# A Nonpolar Surface Studded with Charge: Nanobody Recognition of PhnH

PhnH is a protein of the bacterial carbon-phosphorus lyase system, here from Pseudomonadota. The site considered on it poses a mixed chemical problem. Target residues Phe27, Leu31, Leu34 and Leu64 offer a nonpolar surface, and Pro145 and Phe173 add further flat, greasy patches. Charged groups are scattered among them: Arg28, Arg98, Asp123, Asp178 and Arg192. A binder must cover the nonpolar parts without stranding the charged ones.

Target sequence: MTAPGFCVNAPLLPGFAQPEDDAQRVFRVLLDALSHPGRIHTVPLALEAPAPLATATGAAALTLCDYETPLWLQSPDAAPWLRFHTGCPLVERPAQARFALIDDPATMPALADFPQGEPEYPDRSATLLIQVADFTDDGLVWSGPGIDGETTLGVAGLPAGFWRDWQRNTGHFPLGIDLLLVAGDRIVGLPRTTTIREA

The binder is a nanobody, numbered sequentially along the chain shown. Its three variable loops (CDR1, CDR2 and CDR3) make most of the contacts.

Starting binder sequence: EVQLVESGGGLVQAGGSLRLSCAASGSIFNLYAQRWYRQAPGKQRELVASIFFDGTKYYVDSVKGRFTISRDNAENTLYLQMNSLKPEDTAVYYCWDGLGAFGGIDYWGQGTQVTVSS

Computed backbone of the complex, before any changes:
């Protein structure tokens, strides 16, 4: 047997039980999350994603990634699973990514290191899935498209200075990146149009 | 889901005008950006104009000064006013609505034909 805690040659975990239907259901959740920022959404199915992926991260990756979407991984442990089930190209540098999976926000690349889009096509930018420690009832004030007035939702587990860097990202509009924040099976959308103010 | 339906195309003589409309239904209209594209026979689909959530507009050089993109948020409708039309503007015109996330999630209309005769 290999060293404790790892089995490099273990059989790959399965993907979605009903690939087309499950992907469609998860896609609707992801779209709702980005259309209603600051609102917690729950992935509507069980999925055993390989470490270090949270359930919602694995579900989102299976839904969003394919052979045309370059994927950057902070931790390579789930690369065989992602490659097998999505066929996505895995890239070595953040600047090459269409999607990125961040399992340890404390050591994540700067937001500016990812593709920001182009003036004609600002949507040719990265979407980051960031695994955070938890969501809380307060701490941050959210506003922007898809939010009626203001709403509150706190996010635990992000590095110091993150929200200052987010303000810089929103300041690049219409360029910039978009985020999906993940805790377990829960997802919150944070598109570049959303303003965050610390309470 | 978003559905997009274009209208207002037709046959027009050079120097004329047309106004294209795109009616949208669904929950994501005007959250990030809407666009008009066009595709002439045998050519790739190309961007014509964009309008963003904040009202910022972008036009490709070949239509700048002649075309105006606008929207009516209350009616969920995107417009393209096309003036001083040229035979080179002959194409099928498509409206587009999309989010910046997911590497470009987008919705397309079925297209409306614009034909500019000399």
């Amino acid at each position: 047997m290999t060293a404790p805690g790892f089995c490099v040659n273990a059989p790959l975990l399965p993907g979605f039980a009903q690939p087309e239907d499950d992907a469609q259901r998860v896609f609707r959740v992801l779209l709702d999350a980005l259309s209603h920022p600051g609102r917690i959404h729950t992935v509507p199915l069980a999925l055993e994603a390989p470490a270090p992926l949270a359930t919602a991260t694995g579900a989102a990756a299976l839904t969003l990634c394919d052979y045309e979407t370059p994927l950057w991984l902070q931790s390579p442990d789930a690369a065989p699973w992602l490659r097998f089930h999505t066929g996505c190209p895995l890239v070595e540098r953040p600047a090459q990514a269409r999607f990125a999976l961040i399992d340890d926000p404390a050591t994540m690349p700067a937001l500016a290191d990812f593709p920001q889009g182009e003036p004609e096509y600002p949507d040719r930018s990265a979407t980051l899935l960031i695994q955070v420690a938890d969501f809380t009832d307060d701490g941050l004030v959210w506003s922007g498209p898809g939010i009626d007035g203001e709403t509150t939702l706190g996010v635990a587990g992000l590095p110091a200075g993150f929200w200052r860097d987010w303000q810089r990202n929103t300041g690049h509009f219409p360029l910039g990146i978009d985020l999906l924040l993940v805790a377990g099976d829960r997802i919150v959308g944070l598109p570049r149009t959303t303003t965050i103010r610390e309470a | 889901e978003v559905q997009l339906v274009e209208s207002g195309g037709g046959l027009v003589q050079a120097g004329g005008s047309l106004r294209l409309s795109c009616a949208a239904s669904g929950s994501i209209f005007n959250l990030y950006a809407q666009r008009w594209y066009r595709q002439a026979p045998g050519k790739q689909r190309e961007l014509v104009a964009s309008i963003f959530f904040d009202g910022t507009k972008y036009y490709v050089d070949s239509v700048k000064g002649r075309f105006t993109i606008s929207r009516d948020n209350a009616e969920n409708t995107l417009y393209l006013q096309m003036n001083s039309l040229k035979p080179e503007d002959t194409a099928v015109y498509y409206c587009w609505d999309g989010l910046g996330a997911f590497g470009g999630i987008d919705y397309w209309g079925q297209g409306t034909q614009v034909t500019v005769s000399s």

Structures and outcomes alike are computed, not measured: each variant is judged from a predicted complex and how favorable its interface looks. Each is compared with the parent sequence, the best design up to that point.

## 1. p.Gly103Lys

Binder Gly103, in CDR3, lies loosely near target residues Arg98, Phe99, Asp123 and Thr127. The p.Gly103Lys variant is predicted to bind the target worse, so glycine stays. The lysine cannot be placed reliably in the model. A likely reason is that a long, charged chain is hard to fit where glycine had none.

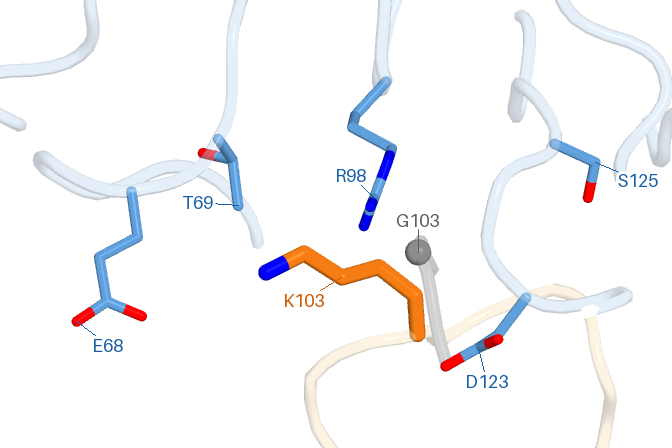
p.Gly103Lys beside target residues Glu68, Thr69, Arg98, Asp123 and Ser125, with the old side chain gray, the new one orange and the target blue. The close-ups each come from a single predicted structure, whose polar contacts are dashed; the text goes by what most predictions agree on, which may be fewer bonds.

## 2. p.Gly100Lys

Binder Gly100, also in CDR3, sits loosely near target Asp123, Ser125, Asp178 and Arg192. The p.Gly100Lys change is predicted to hurt binding badly, and it is not kept. No dependable placement emerges for the lysine. Nearby aspartates might seem to invite a positive charge, but the added bulk probably costs more than they can repay.

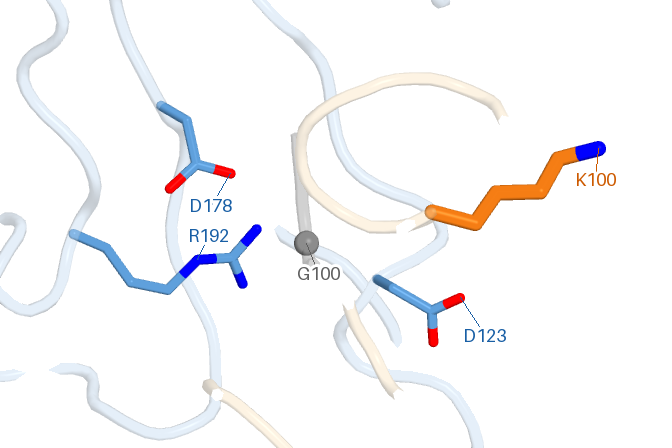
p.Gly100Lys, laid onto the earlier design's pose, near target residues Asp123, Asp178 and Arg192.

## 3. p.Phe53Tyr

Binder Phe53, in CDR2, packs against target Pro145. When p.Phe53Tyr is applied, contact with the target should strengthen, and the substitution joins the parent sequence. Tyr53 still packs on Pro145. Elsewhere, binder Tyr32 gains packing on target Asp123, while binder Tyr58 loses its hydrogen bond to target Glu120. This mixed exchange does not clearly explain the gain.

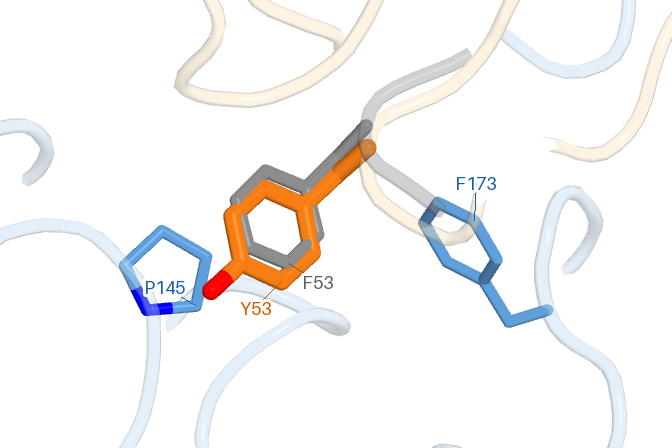
p.Phe53Tyr in CDR2, with target residues Pro145 and Phe173.

## 4. p.Leu99Met

Binder Leu99, in CDR3, packs on target Leu31. With p.Leu99Met in place, the binder is predicted to underperform the parent sequence, which keeps its leucine. Met99 retains the contact with target Leu31, but neighboring binder Ile105 loses its own. Methionine's greater flexibility may make for less settled packing.

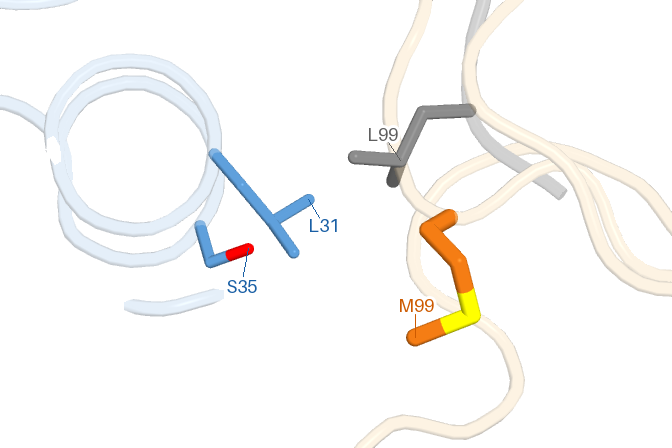
p.Leu99Met in CDR3, with target residues Leu31 and Ser35.

## 5. p.Phe52Tyr

Binder Phe52, in CDR2, packs on target Pro122, Phe173 and Pro174. For the p.Phe52Tyr variant, predicted affinity is increased relative to the parent sequence, and the tyrosine is carried forward. Tyr52 packs on the same three residues. The aromatic ring is conserved, but the listed contacts do not show why the added hydroxyl helps.

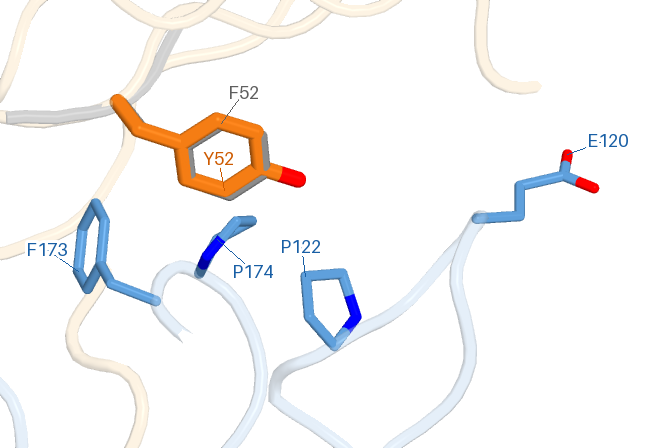
p.Phe52Tyr in CDR2, with target residues Glu120, Pro122, Phe173 and Pro174.

## 6. p.Phe102Gly

Binder Phe102, in CDR3, packs on target Phe27, Leu30, Leu34, Leu64 and Phe99, and its backbone hydrogen-bonds to Thr127. Engineered into the parent sequence, p.Phe102Gly is predicted to tighten binding, and it is retained. Gly102 itself makes only loose contacts. Around it, binder Tyr58 gains packing on target Pro119, Leu99 on Leu34 and Ile105 on Leu64, although Ala101 no longer packs on Asp178. Removing the large side chain may let its neighbors settle closer.

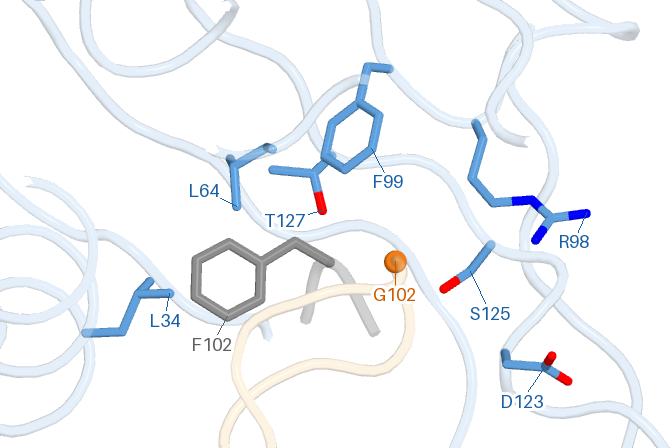
p.Phe102Gly in CDR3, with target residues Leu34, Leu64, Arg98, Phe99, Asp123, Ser125 and Thr127.

## 7. p.Lys57Thr

Binder Lys57, in CDR2, has no steady contact with the target. The p.Lys57Thr variant is predicted to bring neither gain nor loss, and lysine remains. Thr57 makes no steady contact either, which fits a position outside the working interface.

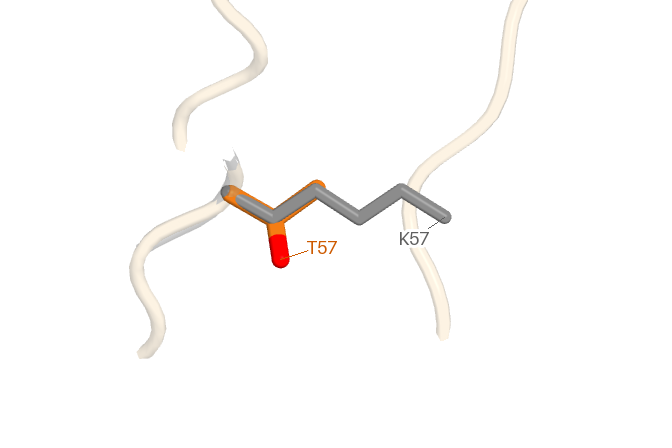
p.Lys57Thr in CDR2, where no target residue is close enough to be drawn.

## 8. p.Ala101Glu

Binder Ala101, in CDR3, hydrogen-bonds to target Asp178 through its backbone. The p.Ala101Glu change is predicted to hurt binding, so alanine stays. Glu101 keeps that bond and packs on target Pro122 and Arg192. Even so, bringing a negative charge close to Asp178 may be unfavorable enough to outweigh the new contacts.

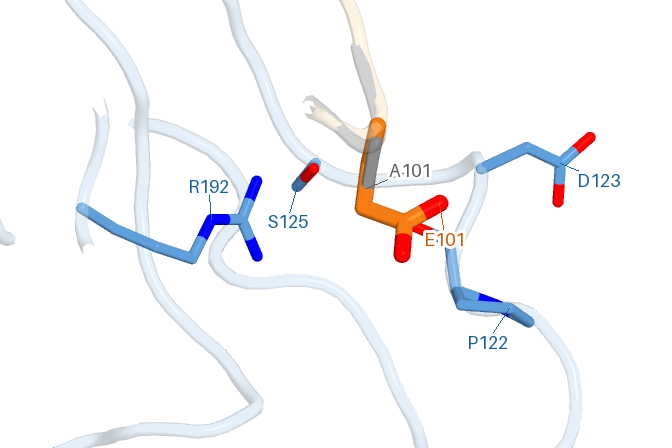
p.Ala101Glu in CDR3, with target residues Pro122, Asp123, Ser125 and Arg192.

## 9. p.Leu31Val + p.Asp54Ile

Binder Leu31, in CDR1, packs on target Ser35 and Pro145; binder Asp54, in CDR2, packs on Phe173. When p.Leu31Val + p.Asp54Ile is applied, contact with the target should weaken severely, and neither substitution is kept. Val31 only grazes Leu34, Ser35, Pro145 and Thr193, perhaps because its side chain is shorter. Ile54 still packs on Phe173. Binder Tyr32 loses a hydrogen bond to target Arg192, and Ile105 loses packing on target Leu31. The pair's separate effects remain unresolved.

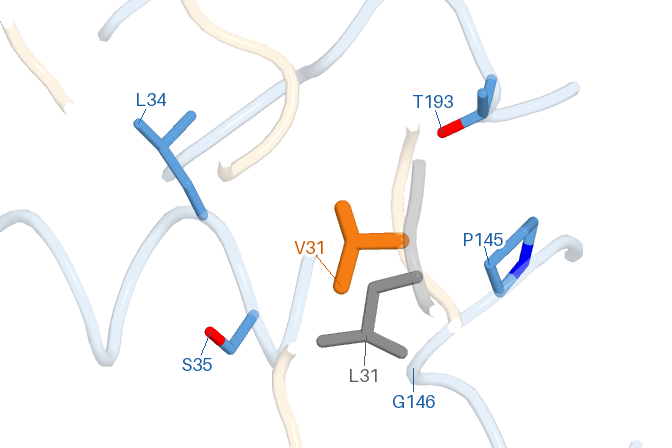
p.Leu31Val in CDR1, with target residues Leu34, Ser35, Pro145, Gly146 and Thr193.

## 10. p.Leu99Phe + p.Ala101Gly

Both residues lie in CDR3. Binder Leu99 now packs on target Leu31, Leu34 and Ser35, and Ala101 offers its backbone hydrogen bond to Asp178. With p.Leu99Phe + p.Ala101Gly in place, the binder is predicted to outbind the parent sequence, and both are carried forward. Phe99 keeps its three contacts and adds Pro191, as a larger aromatic plausibly could. The backbone of Gly101 bonds to Thr127 and Asp178, and that of Gly100 gains bonds to Ser125 and Asp178. Binder Glu1 also forms a salt bridge with target Arg28. The credit cannot be divided between the two substitutions.

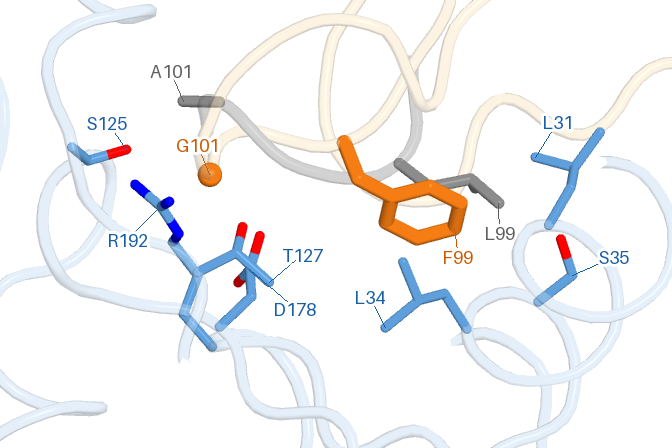
p.Leu99Phe + p.Ala101Gly in CDR3, with target residues Leu31, Leu34, Ser35, Ser125, Thr127, Asp178 and Arg192.

## 11. p.Asp106Phe

Binder Asp106, in CDR3, only grazes target Phe27. For the p.Asp106Phe variant, predicted affinity is matched to the parent sequence, and aspartate remains. Phe106 does no more than graze Phe27. Binder Ile105 gains packing on target Phe27 and Leu30, while Phe99 loses Leu31, a trade that may roughly cancel.

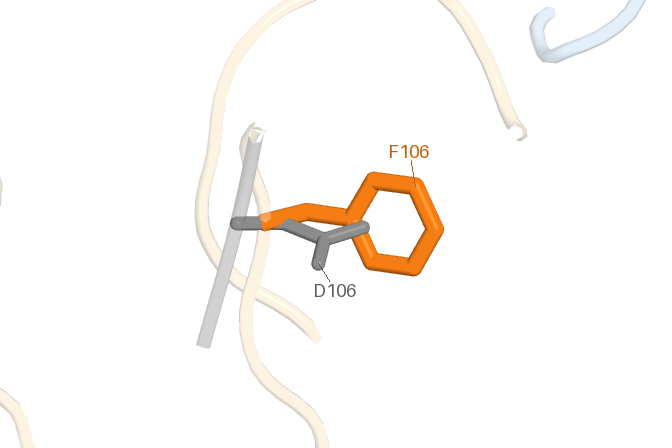
p.Asp106Phe in CDR3, where no target residue is close enough to be drawn.

## 12. p.Tyr53Val

Binder Tyr53, introduced earlier in CDR2, packs on target Pro145. Engineered into the parent sequence, p.Tyr53Val is predicted to preserve binding, and tyrosine stays. Val53 packs on both Pro145 and Phe173, so a compact nonpolar side chain seems able to serve here too.

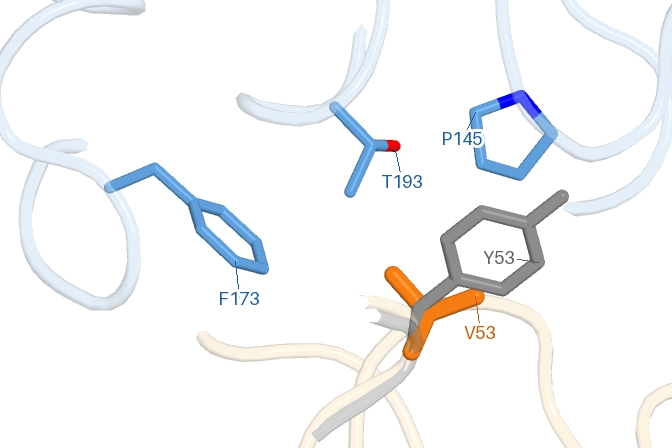
p.Tyr53Val in CDR2, with target residues Pro145, Phe173 and Thr193.

## 13. p.Ile105Gly

Binder Ile105, in CDR3, packs on target Leu31, Leu34 and Leu64. The p.Ile105Gly variant is predicted to bind far worse, so isoleucine is retained. The model no longer places this residue with confidence. Losing a nonpolar side chain that covers three leucines is the probable cause.

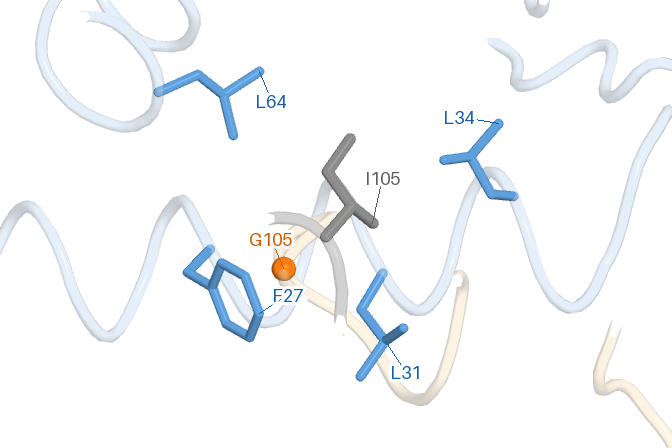
p.Ile105Gly, laid onto the earlier design's pose, with target residues Phe27, Leu31, Leu34 and Leu64.

## 14. p.Tyr53His + p.Tyr58Leu

Both residues are in CDR2: binder Tyr53 packs on target Pro145, and Tyr58 on Pro119 and Glu120. The p.Tyr53His + p.Tyr58Leu change is predicted to hurt binding badly, and neither substitution is kept. His53 packs on Pro145, Phe173 and Thr193, but Leu58 keeps only Pro119. Three contacts vanish elsewhere: the hydrogen bond from binder Tyr32 to target Arg192, the packing of Leu47 on Pro122, and the backbone bond from Gly100 to Asp178. Leucine's lack of a polar group beside Glu120 may contribute, but the pair cannot be untangled.

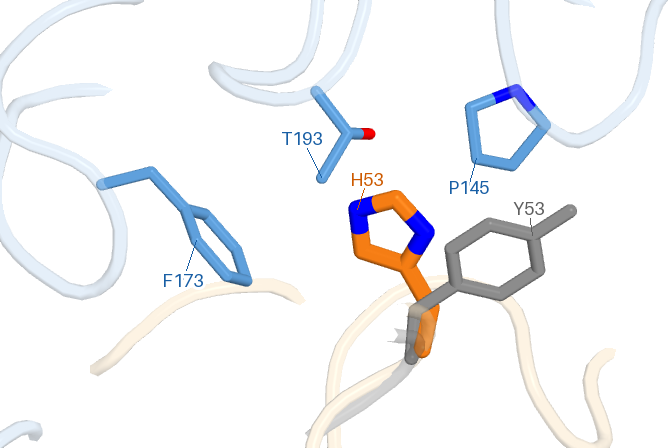
p.Tyr53His in CDR2, with target residues Pro145, Phe173 and Thr193.

## 15. p.Tyr107Val

Binder Tyr107, at the end of CDR3, packs on target Leu31. When p.Tyr107Val is applied, contact with the target should weaken greatly, and tyrosine stays. Val107 still reaches Leu31, and binder Ile105 gains Phe27 and Leu30. However, binder Phe99 loses Leu34 and Ser35, and the salt bridge between binder Glu1 and target Arg28 disappears. The smaller side chain may support the surrounding loop less well.

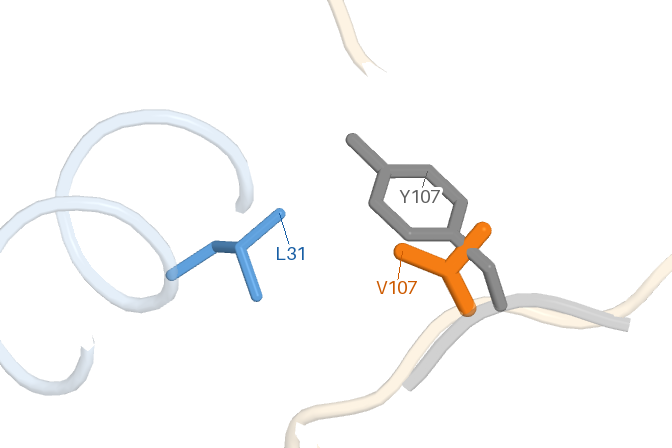
p.Tyr107Val in CDR3, with target residue Leu31.

## 16. p.Leu31Met

Binder Leu31, in CDR1, packs on target Ser35 and Pro145. With p.Leu31Met in place, the binder is predicted to fall far short of the parent sequence, which keeps leucine. The modelled pose shifts, and Met31 merely grazes target Phe27. Methionine's flexibility may suit this spot poorly, though the altered pose makes any local explanation tentative.

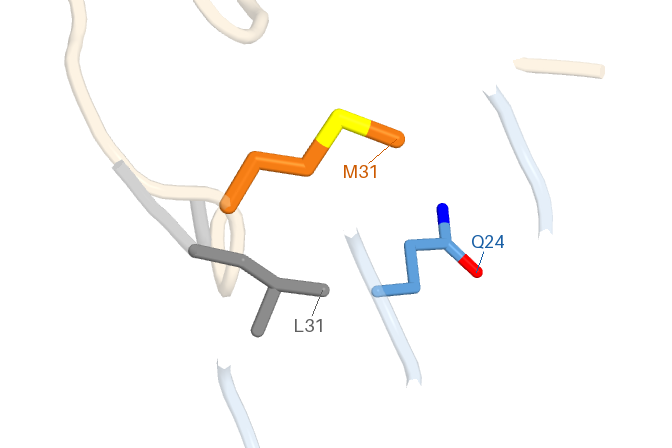
p.Leu31Met in its new pose, with the old binder laid onto it and target residue Gln24 drawn.

## 17. p.Tyr53Phe + p.Gly102Leu

Binder Tyr53 packs on target Pro145. Binder Gly102, in CDR3, forms backbone hydrogen bonds with Ser125 and Thr127. For the p.Tyr53Phe + p.Gly102Leu variant, predicted affinity is greatly decreased relative to the parent sequence, and neither substitution is adopted. Phe53 packs on Pro145, Phe173 and Thr193. Leu102 covers Phe27, Leu30, Leu31, Leu34 and Leu64 and keeps the Thr127 bond, but the Ser125 bond is gone. Binder Ile105 gains Phe27, while three contacts are lost: Glu1 with Arg28, the Tyr32 hydrogen bond to Arg192, and Arg35 with Pro122. Added bulk at position 102 may disturb the loop, though the two effects are not separated.

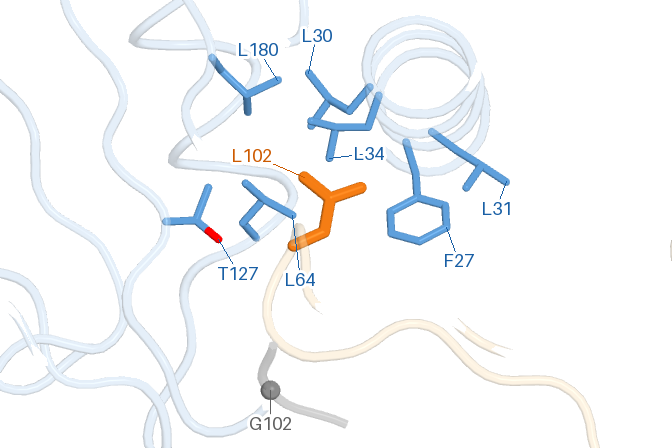
p.Gly102Leu in its new pose, with the old binder laid onto it and target residues Phe27, Leu30, Leu31, Leu34, Leu64, Thr127 and Leu180 drawn.

## The resulting design

The overall best is the parent sequence that emerged from the tenth variant. It carries p.Phe52Tyr + p.Phe53Tyr + p.Leu99Phe + p.Ala101Gly + p.Phe102Gly and is predicted to bind far better than the starting binder.

Final binder sequence: EVQLVESGGGLVQAGGSLRLSCAASGSIFNLYAQRWYRQAPGKQRELVASIYYDGTKYYVDSVKGRFTISRDNAENTLYLQMNSLKPEDTAVYYCWDGFGGGGGIDYWGQGTQVTVSS

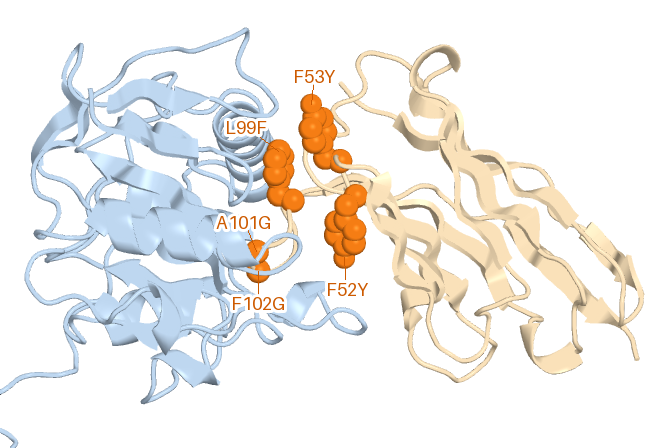
The whole final complex, with the target pale blue, the binder pale orange and the side chains that differ from the start shown as orange spheres.

## What this target wants from a binder

The predictions favor nonpolar side chains over the target's leucines. Binder Ile105 covers Leu31, Leu34 and Leu64, and reducing it to glycine is costly. Position 99 favors phenylalanine, though that gain arrived together with p.Ala101Gly; methionine did worse than leucine there. Tyr107 should stay large and aromatic, since valine fares much worse.

In CDR1, keep Leu31: methionine is strongly disfavored, and valine was too, though only alongside p.Asp54Ile. In CDR2, tyrosine is favored over phenylalanine at position 52. At position 53 it improved on the original phenylalanine, yet valine later matched it. The evidence on Tyr58 is confounded, so caution favors leaving it alone.

The stretch from 100 to 103 favors small residues that let the backbone meet Ser125, Thr127 and Asp178. Avoid lysine at 100 or 103 and glutamate at 101. At 102, glycine is favored over phenylalanine, and leucine looks poor, though it was tried only with p.Tyr53Phe. More greasy contact is not automatically better here. Positions 57 and 106 appear tolerant, so they are places to adjust other properties rather than to seek affinity.